# Side-chain replacements at a nanobody interface with a DNA methyltransferase domain

The surface covered by the nanobody combined helical residues with neighbouring loops, including the target's C-terminal tail. The target was a bacterial methylated-DNA-[protein]-cysteine S-methyltransferase DNA binding domain-containing protein. All structures and outcomes described here were computed, not measured.

Target sequence: MLSFKERVYTIVSSIPRGEILTYKQVARLAGGPRAYRAVGNILHRHTVATLPCHRVIRSDGSIGGYQWGKQKKKRLLLKEGVKV

Starting nanobody: AVQLQASGGGFVQPGGSLRLSCAASGFTVDDYRMGWFRQAPGKEREFVSAIAKFDDNTYYADSVKGRFTISRDNSKNTVYLQMNSLRAEDTATYYCAAGESPFISRNGDERFDYWGQGTQVTVSS

Folding the sequences together gives this model.
Amino acid sequence: MLSFKERVYTIVSSIPRGEILTYKQVARLAGGPRAYRAVGNILHRHTVATLPCHRVIRSDGSIGGYQWGKQKKKRLLLKEGVKV
Amino acid sequence: AVQLQASGGGFVQPGGSLRLSCAASGFTVDDYRMGWFRQAPGKEREFVSAIAKFDDNTYYADSVKGRFTISRDNSKNTVYLQMNSLRAEDTATYYCAAGESPFISRNGDERFDYWGQGTQVTVSS
Repeated sequence: MLSFKERVYTIVSSIPRGEILTYKQVARLAGGPRAYRAVGNILHRHTVATLPCHRVIRSDGSIGGYQWGKQKKKRLLLKEGVKV
Repeated sequence: AVQLQASGGGFVQPGGSLRLSCAASGFTVDDYRMGWFRQAPGKEREFVSAIAKFDDNTYYADSVKGRFTISRDNSKNTVYLQMNSLRAEDTATYYCAAGESPFISRNGDERFDYWGQGTQVTVSS
């Protein structure tokens, strides 16, 4: 049985290049529909080099925080064809 | 069976407003990505607006941003498109659609699996 953290990683890993999910969507998909702040904390602290955390944004469409800075997150999203 | 029924079209003067409705049966509108598209005579069908599943994240084509609002009413299992400040170029047949994917592309090429019949909107003096 996967933990909530492991389910979050699985879901975020599944986001295709050029697409996104919101923190609220990730939380609901991971089985904790009200735990979107926990999703944010998990993704901010993660150590998995290949995890595409930049593809998770806020419900209002703003990009939100990123472990390596908002400017880098914005550049990665734009490189992938995502309007921000 | 999944079914979508769009309604609310009509004739309106430039600057006017209309509200389109998309009533769903066979599924819950919160469990699907919902969207609106339009097609004018002689043109390709174009994306208008979408609302994500499991979230109220919305996206709009540049041509309608600030004038149109998509919303979802789960109690009525219905999605709406509020169209304000209508212009002649908004004249088209409007279609609602539902998609199973949770992913958001924000460029208007999201996949939609189910389509409703269209409703005509005509903006004329």

Residues were numbered sequentially along each chain, without an antibody scheme. Initially, binder Asp30 in CDR1 formed a salt bridge with target Arg28. CDR2 lay against target Thr22, Ser59 and the helix spanning Lys24 to Leu29, while CDR3 covered much of Ser14 to Leu21 and reached Lys83. Each round modified the best design so far, termed the parent.

## CDR3 and the neighbouring CDR2 contacts

In round 1, the R106K variant showed poorer predicted binding and was dropped. Binder Arg106 had rested against target Ile20 and hydrogen-bonded to the Lys83 backbone. Lysine only grazed this region, suggesting that a positive charge could not substitute for the broader hydrogen-bonding group of arginine.

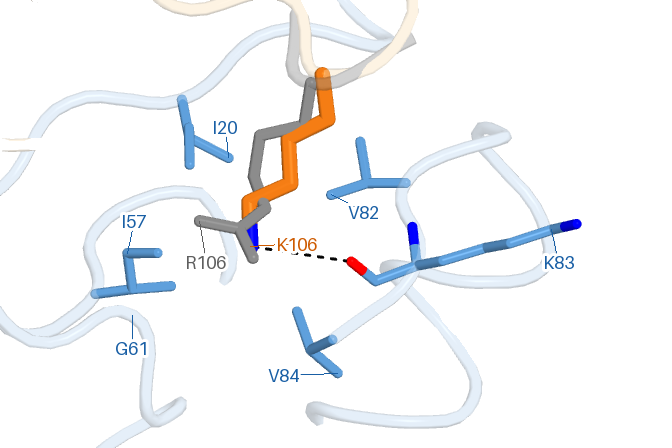
R106K is shown near target Ile20 and Lys83, with the old side chain in gray, the new one in orange and target residues in blue. Dashes in these pictures mark polar contacts in a single prediction; the text follows the consensus of the predictions, so the two can differ.

In round 2, the F54E/N57Q/S105H variant was predicted to perform far worse than the parent and could not be placed reliably on the target. Binder Phe54 had lain against target Arg28 and Leu29, binder Asn57 had contacted target Thr22 and the Ser59 backbone, and binder Ser105 had been peripheral. No single replacement could be blamed.

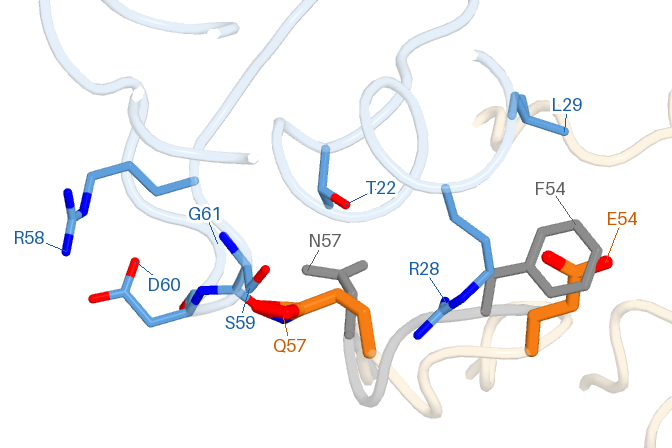
N57Q and F54E are shown with target Thr22, Arg28, Leu29 and Ser59.

The F103L replacement in round 3 seemed to hurt modelled binding severely. Binder Phe103 had covered target Ser14, Ile15, Pro16, Glu19 and Leu21, whereas the variant had no dependable binding orientation. This broad patch probably needed more surface than leucine offered, and the starting design remained the parent.

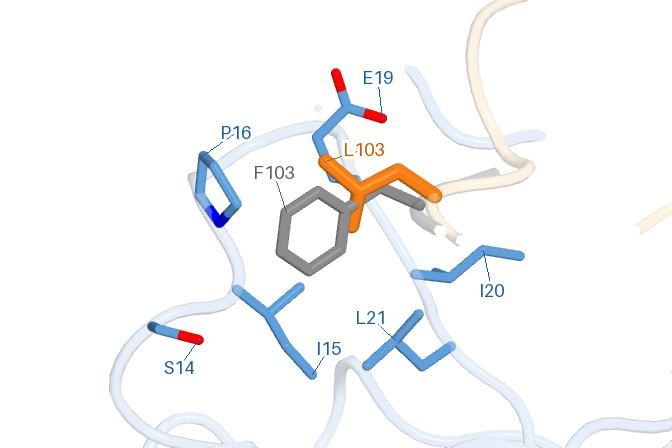
F103L is shown with target Ile15, Pro16 and Leu21.

In round 4, the I104Y variant showed better predicted binding and became the parent. Like isoleucine, tyrosine lay against target Ile20 and shared a main-chain hydrogen bond with it. The gain may have been indirect, since new hydrogen bonds linked binder Tyr60 and Ser105 to target Lys83, and binder Asn107 to the backbone of target Gly81.

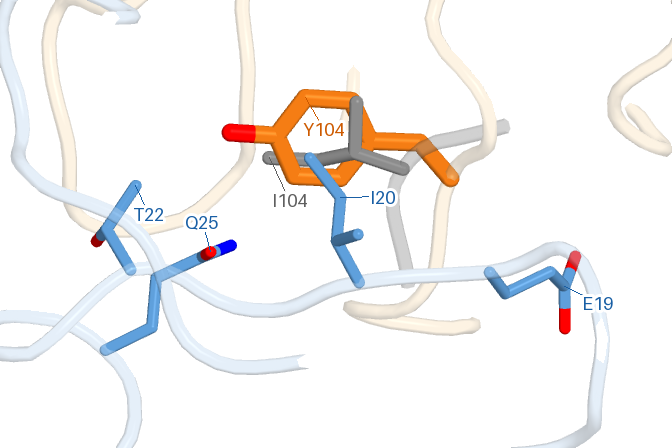
I104Y is shown with target Glu19 and Ile20.

In round 5, the N57L/Y104I/D109N variant was predicted to outperform the parent and was carried forward. Binder Leu57 kept contact with target Thr22 but gave up the bond to the Ser59 backbone. Position 104 reverted to isoleucine with its contacts intact, and neither residue at 109 engaged the target steadily. Binder Arg106 exchanged contact with target Ile20 for a bond to the Gly61 backbone, while binder Tyr60 and Ser105 lost their bonds to target Lys83. Nonpolar contact between leucine and threonine was a plausible benefit, but was not tested alone.

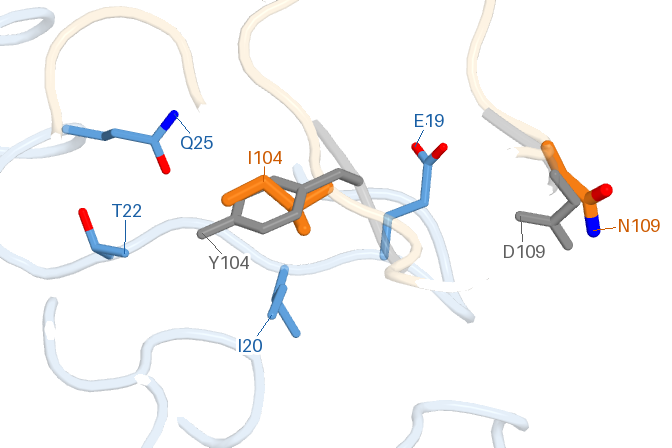
Y104I and D109N are shown with target Glu19, Ile20 and Thr22.

## The Thr22–Ser59 site and the target's tail

The D55Q replacement in round 6 appeared to weaken computed binding greatly. Binder Asp55 had hydrogen-bonded to target Thr22 and Ser59 while lying against Lys24. The longer, neutral glutamine only rested on Thr22, and binder Leu57 lost its own contact there. A short carboxylate probably suited these hydroxyl groups and the nearby lysine better.

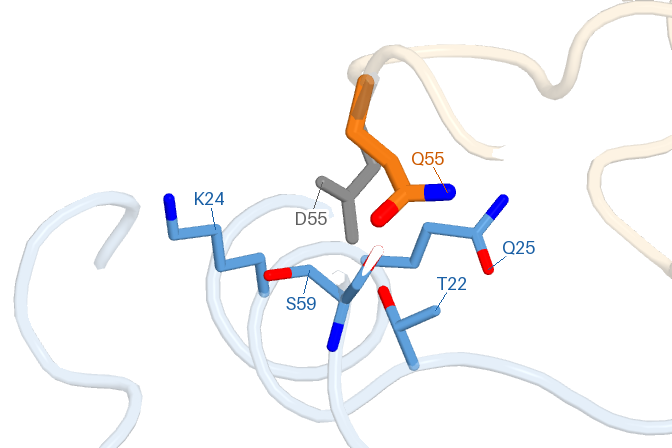
D55Q is shown with target Thr22, Lys24 and Ser59.

In round 7, the R106L variant showed improved predicted binding and became the parent. Arginine's bonds to the backbones of target Gly61 and Lys83 disappeared, as did a salt bridge from binder Asp62 to Lys83. Leucine only skimmed target Ile57, Val82, Lys83 and Val84, so the contacts did not explain the gain. Removing a positive charge near Lys83 may have helped, whereas lysine had earlier retained that charge without arginine's hydrogen bonding.

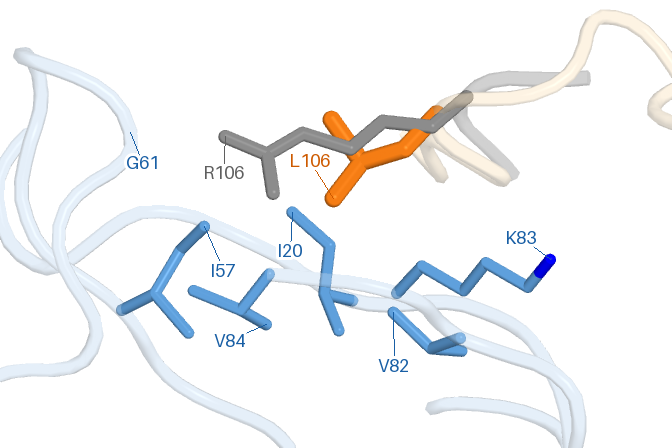
R106L is shown with target Ile57, Val82, Lys83 and Val84.

In round 8, the F54L/D55S/S105G variant performed far worse than the parent in the predictions. Binder Leu54 still contacted target Arg28 and Leu29, adding a bond from its backbone to Arg28, and binder Gly105 stayed peripheral. Binder Ser55 lay against target Gln25 without the bonds to Thr22 and Ser59. Their loss was the likeliest cause, although the replacements were not separated.

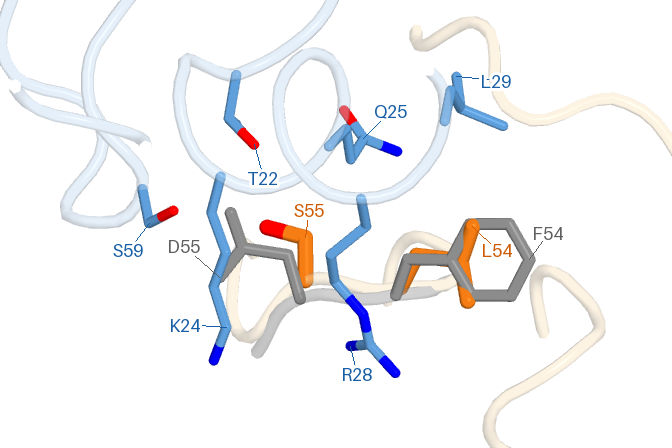
D55S and F54L are shown with target Thr22, Gln25, Arg28 and Ser59.

## The Ile20 loop and adjoining helix

The I104L replacement in round 9 seemed to do nothing to predicted binding and was not retained. Leucine preserved both the side-chain contact and the main-chain hydrogen bond with target Ile20. Reliance on backbone pairing may explain why this position accepted different shapes.

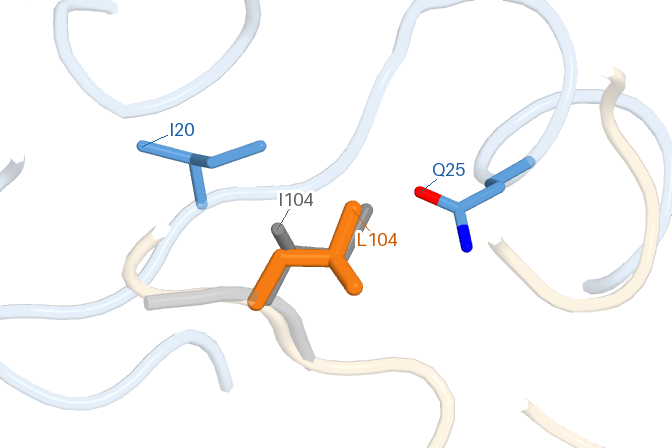
I104L is shown with target Ile20 and Gln25.

In round 10, the K53R/I104V/E110R variant showed essentially unchanged computed binding, and the parent was kept. Binder Arg53 retained the bond from its backbone to target Gln25, and binder Val104 still paired with target Ile20. Binder Arg110 formed a salt bridge with target Glu19, which glutamate had only brushed and which binder Ser105 now also contacted. The new charge pair brought no evident net benefit in this combination.

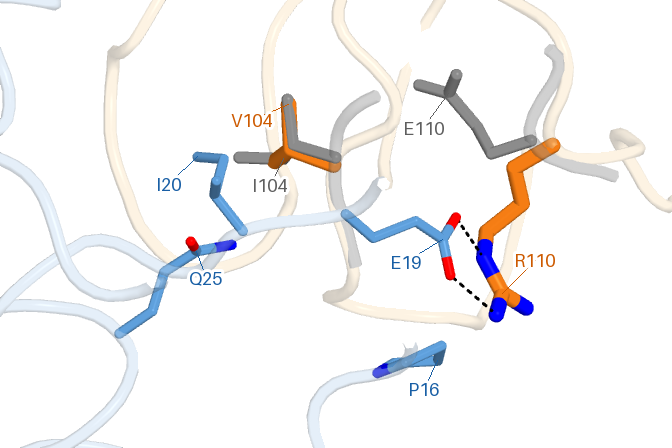
I104V and E110R are shown with target Pro16, Glu19 and Ile20.

In round 11, the F54Y variant was predicted to perform on par with the parent, which stayed in place. Either ring lay against target Arg28 and Leu29, and the added hydroxyl found no hydrogen-bonding partner on the target.

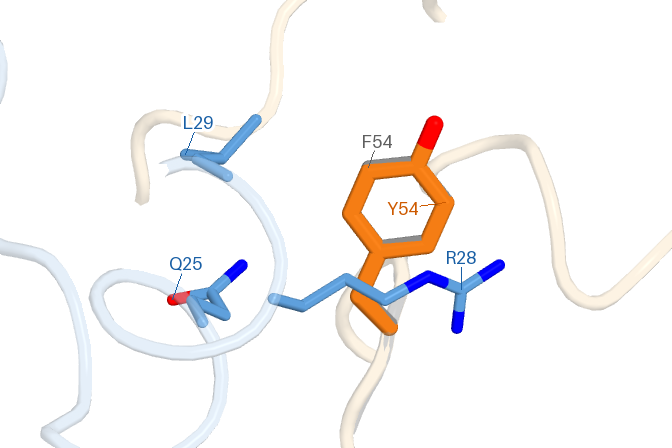
F54Y is shown with target Arg28 and Leu29.

## The CDR2 face and the CDR3 rim

The D55H replacement in round 12 seemed to impair modelled binding sharply. Histidine kept a hydrogen bond to target Thr22 and contacted Gln25, but lost the Ser59 bond and the Lys24 contact. Binder Leu57 again lost contact with Thr22. Bonding to the threonine alone was apparently insufficient.

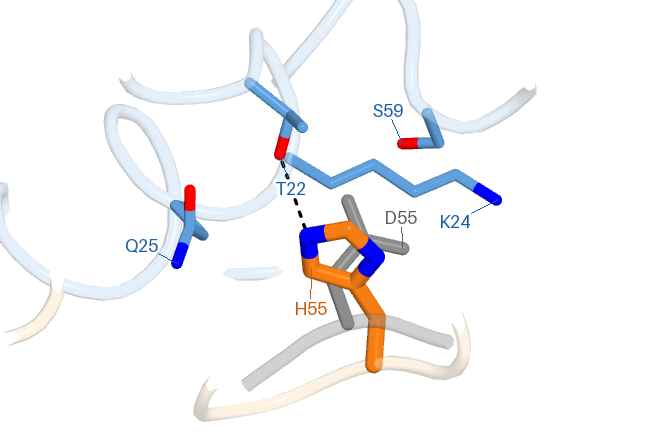
D55H is shown with target Thr22, Lys24, Gln25 and Ser59.

In round 13, the L57R variant showed much poorer predicted binding. Leucine had spanned target Thr22 and Ser59, whereas arginine lay against Ser59 and Gly61. Leaving Thr22, or bringing a long, charged side chain into this site, may have caused the decline.

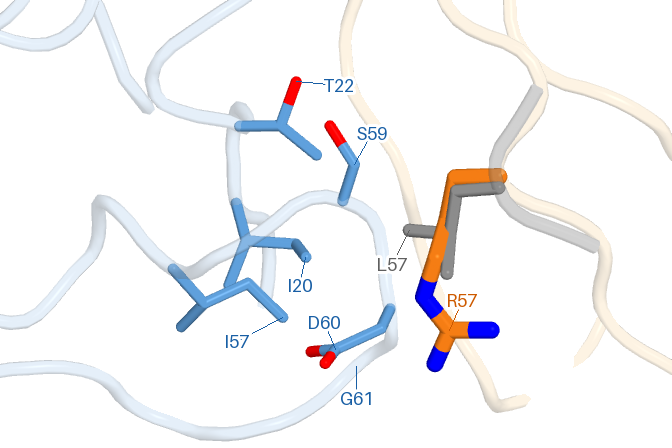
L57R is shown with target Thr22, Ser59 and Gly61.

In round 14, the F54R variant roughly matched the parent in the predictions and was not adopted. Arginine lay against target Arg28 despite their like charges, but contact with target Leu29 was lost both here and at binder Pro102. Binder Asp55 gained contact with target Gln25. An aromatic ring thus appeared dispensable at position 54.

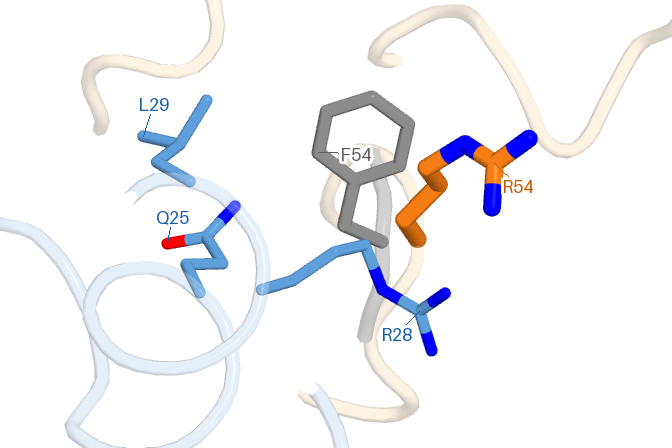
F54R is shown with target Gln25, Arg28 and Leu29.

The A52Y/L57M/S105G replacements in round 15 seemed to make little difference to computed binding and were not kept. Binder Tyr52, like alanine, scarcely reached target Gln25, and binder Gly105 remained at the fringe of target Gly18 and Glu19. Binder Met57 met target Thr22 and Ser59 more loosely than leucine had, but may have been tolerated because it was also nonpolar.

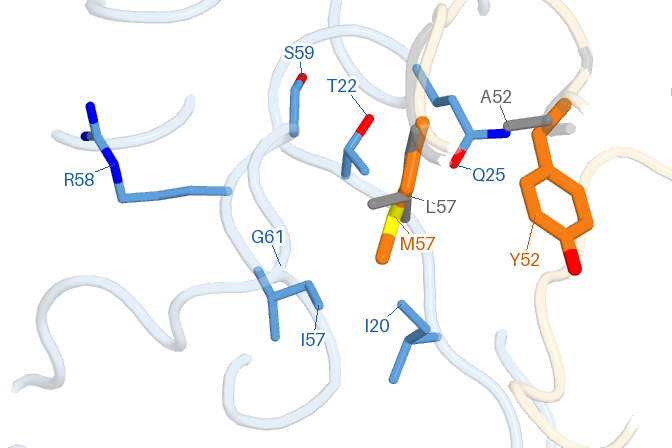
L57M and A52Y are shown with target Thr22, Gln25 and Ser59.

In round 16, the A52L/D55N/P102V variant showed far poorer predicted binding, and its position on the target was uncertain. Binder Ala52 had made little contact, but Pro102 had rested on target Leu21 and Leu29 and bonded through its backbone to Gln25. Losing this proline or the Asp55 carboxylate could have been costly, but the individual effects were unresolved.

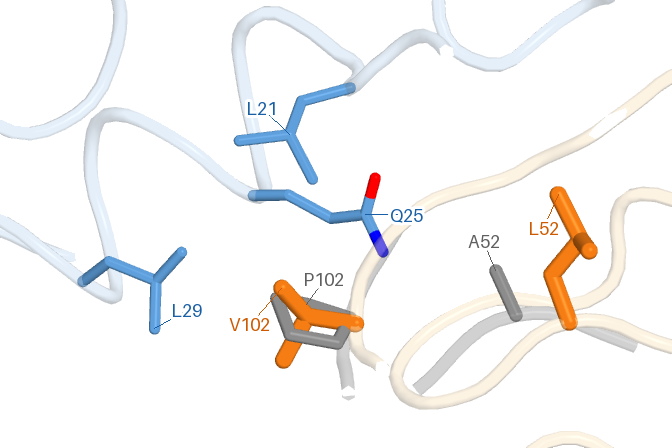
P102V and A52L are shown with target Leu21, Gln25 and Leu29.

In round 17, the E110Y variant was predicted to fare far worse than the parent. Glutamate had only grazed target Glu19, and tyrosine made no persistent contact. Binder Asp55 and Ser105 gained contacts with target Gln25 and Glu19, respectively. These small changes did not account for the decline.

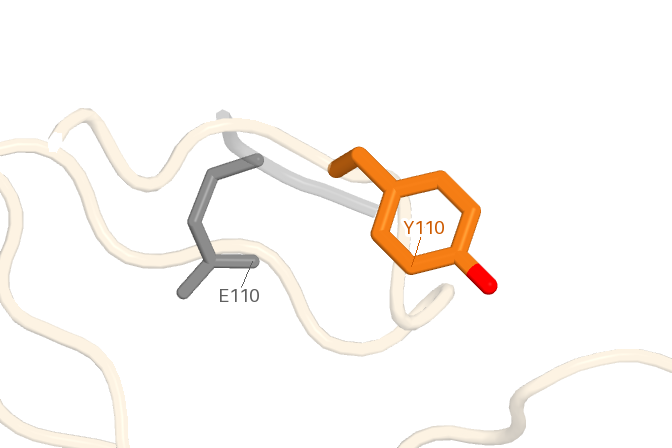
E110Y is shown with the old binder laid onto the new pose and no target residue near enough to draw.

## The interface as a whole

The best design was the round 7 variant, which carried N57L, R106L and D109N. Its predicted binding was far better than that of the starting nanobody, and its interface was modelled with confidence.

Final nanobody: AVQLQASGGGFVQPGGSLRLSCAASGFTVDDYRMGWFRQAPGKEREFVSAIAKFDDLTYYADSVKGRFTISRDNSKNTVYLQMNSLRAEDTATYYCAAGESPFISLNGNERFDYWGQGTQVTVSS

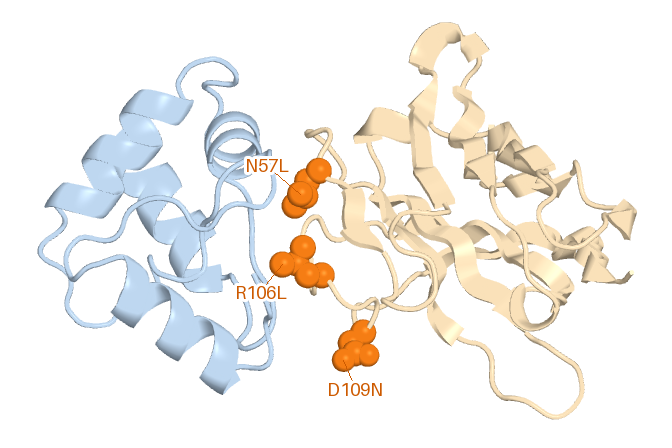
The final complex is shown with the target in pale blue, the binder in pale orange and the N57L, R106L and D109N side chains as orange spheres.

In CDR2, the predictions favored a short, acidic Asp55 bonded to target Thr22 and Ser59, supported by a nonpolar residue such as leucine at binder position 57. In CDR3, they favored the broad ring of Phe103 over the patch around target Pro16, and leucine over a basic residue at binder position 106. Binder position 104 paired its backbone with target Ile20 and accepted aliphatic side chains or tyrosine. Binder position 54 accepted phenylalanine, tyrosine or arginine against target Arg28, while binder Pro102, never varied alone, contacted target Leu21 and Leu29.

The predictions argued against replacing binder Asp55, shrinking Phe103 to leucine, or introducing arginine at 57, lysine at 106 or tyrosine at 110.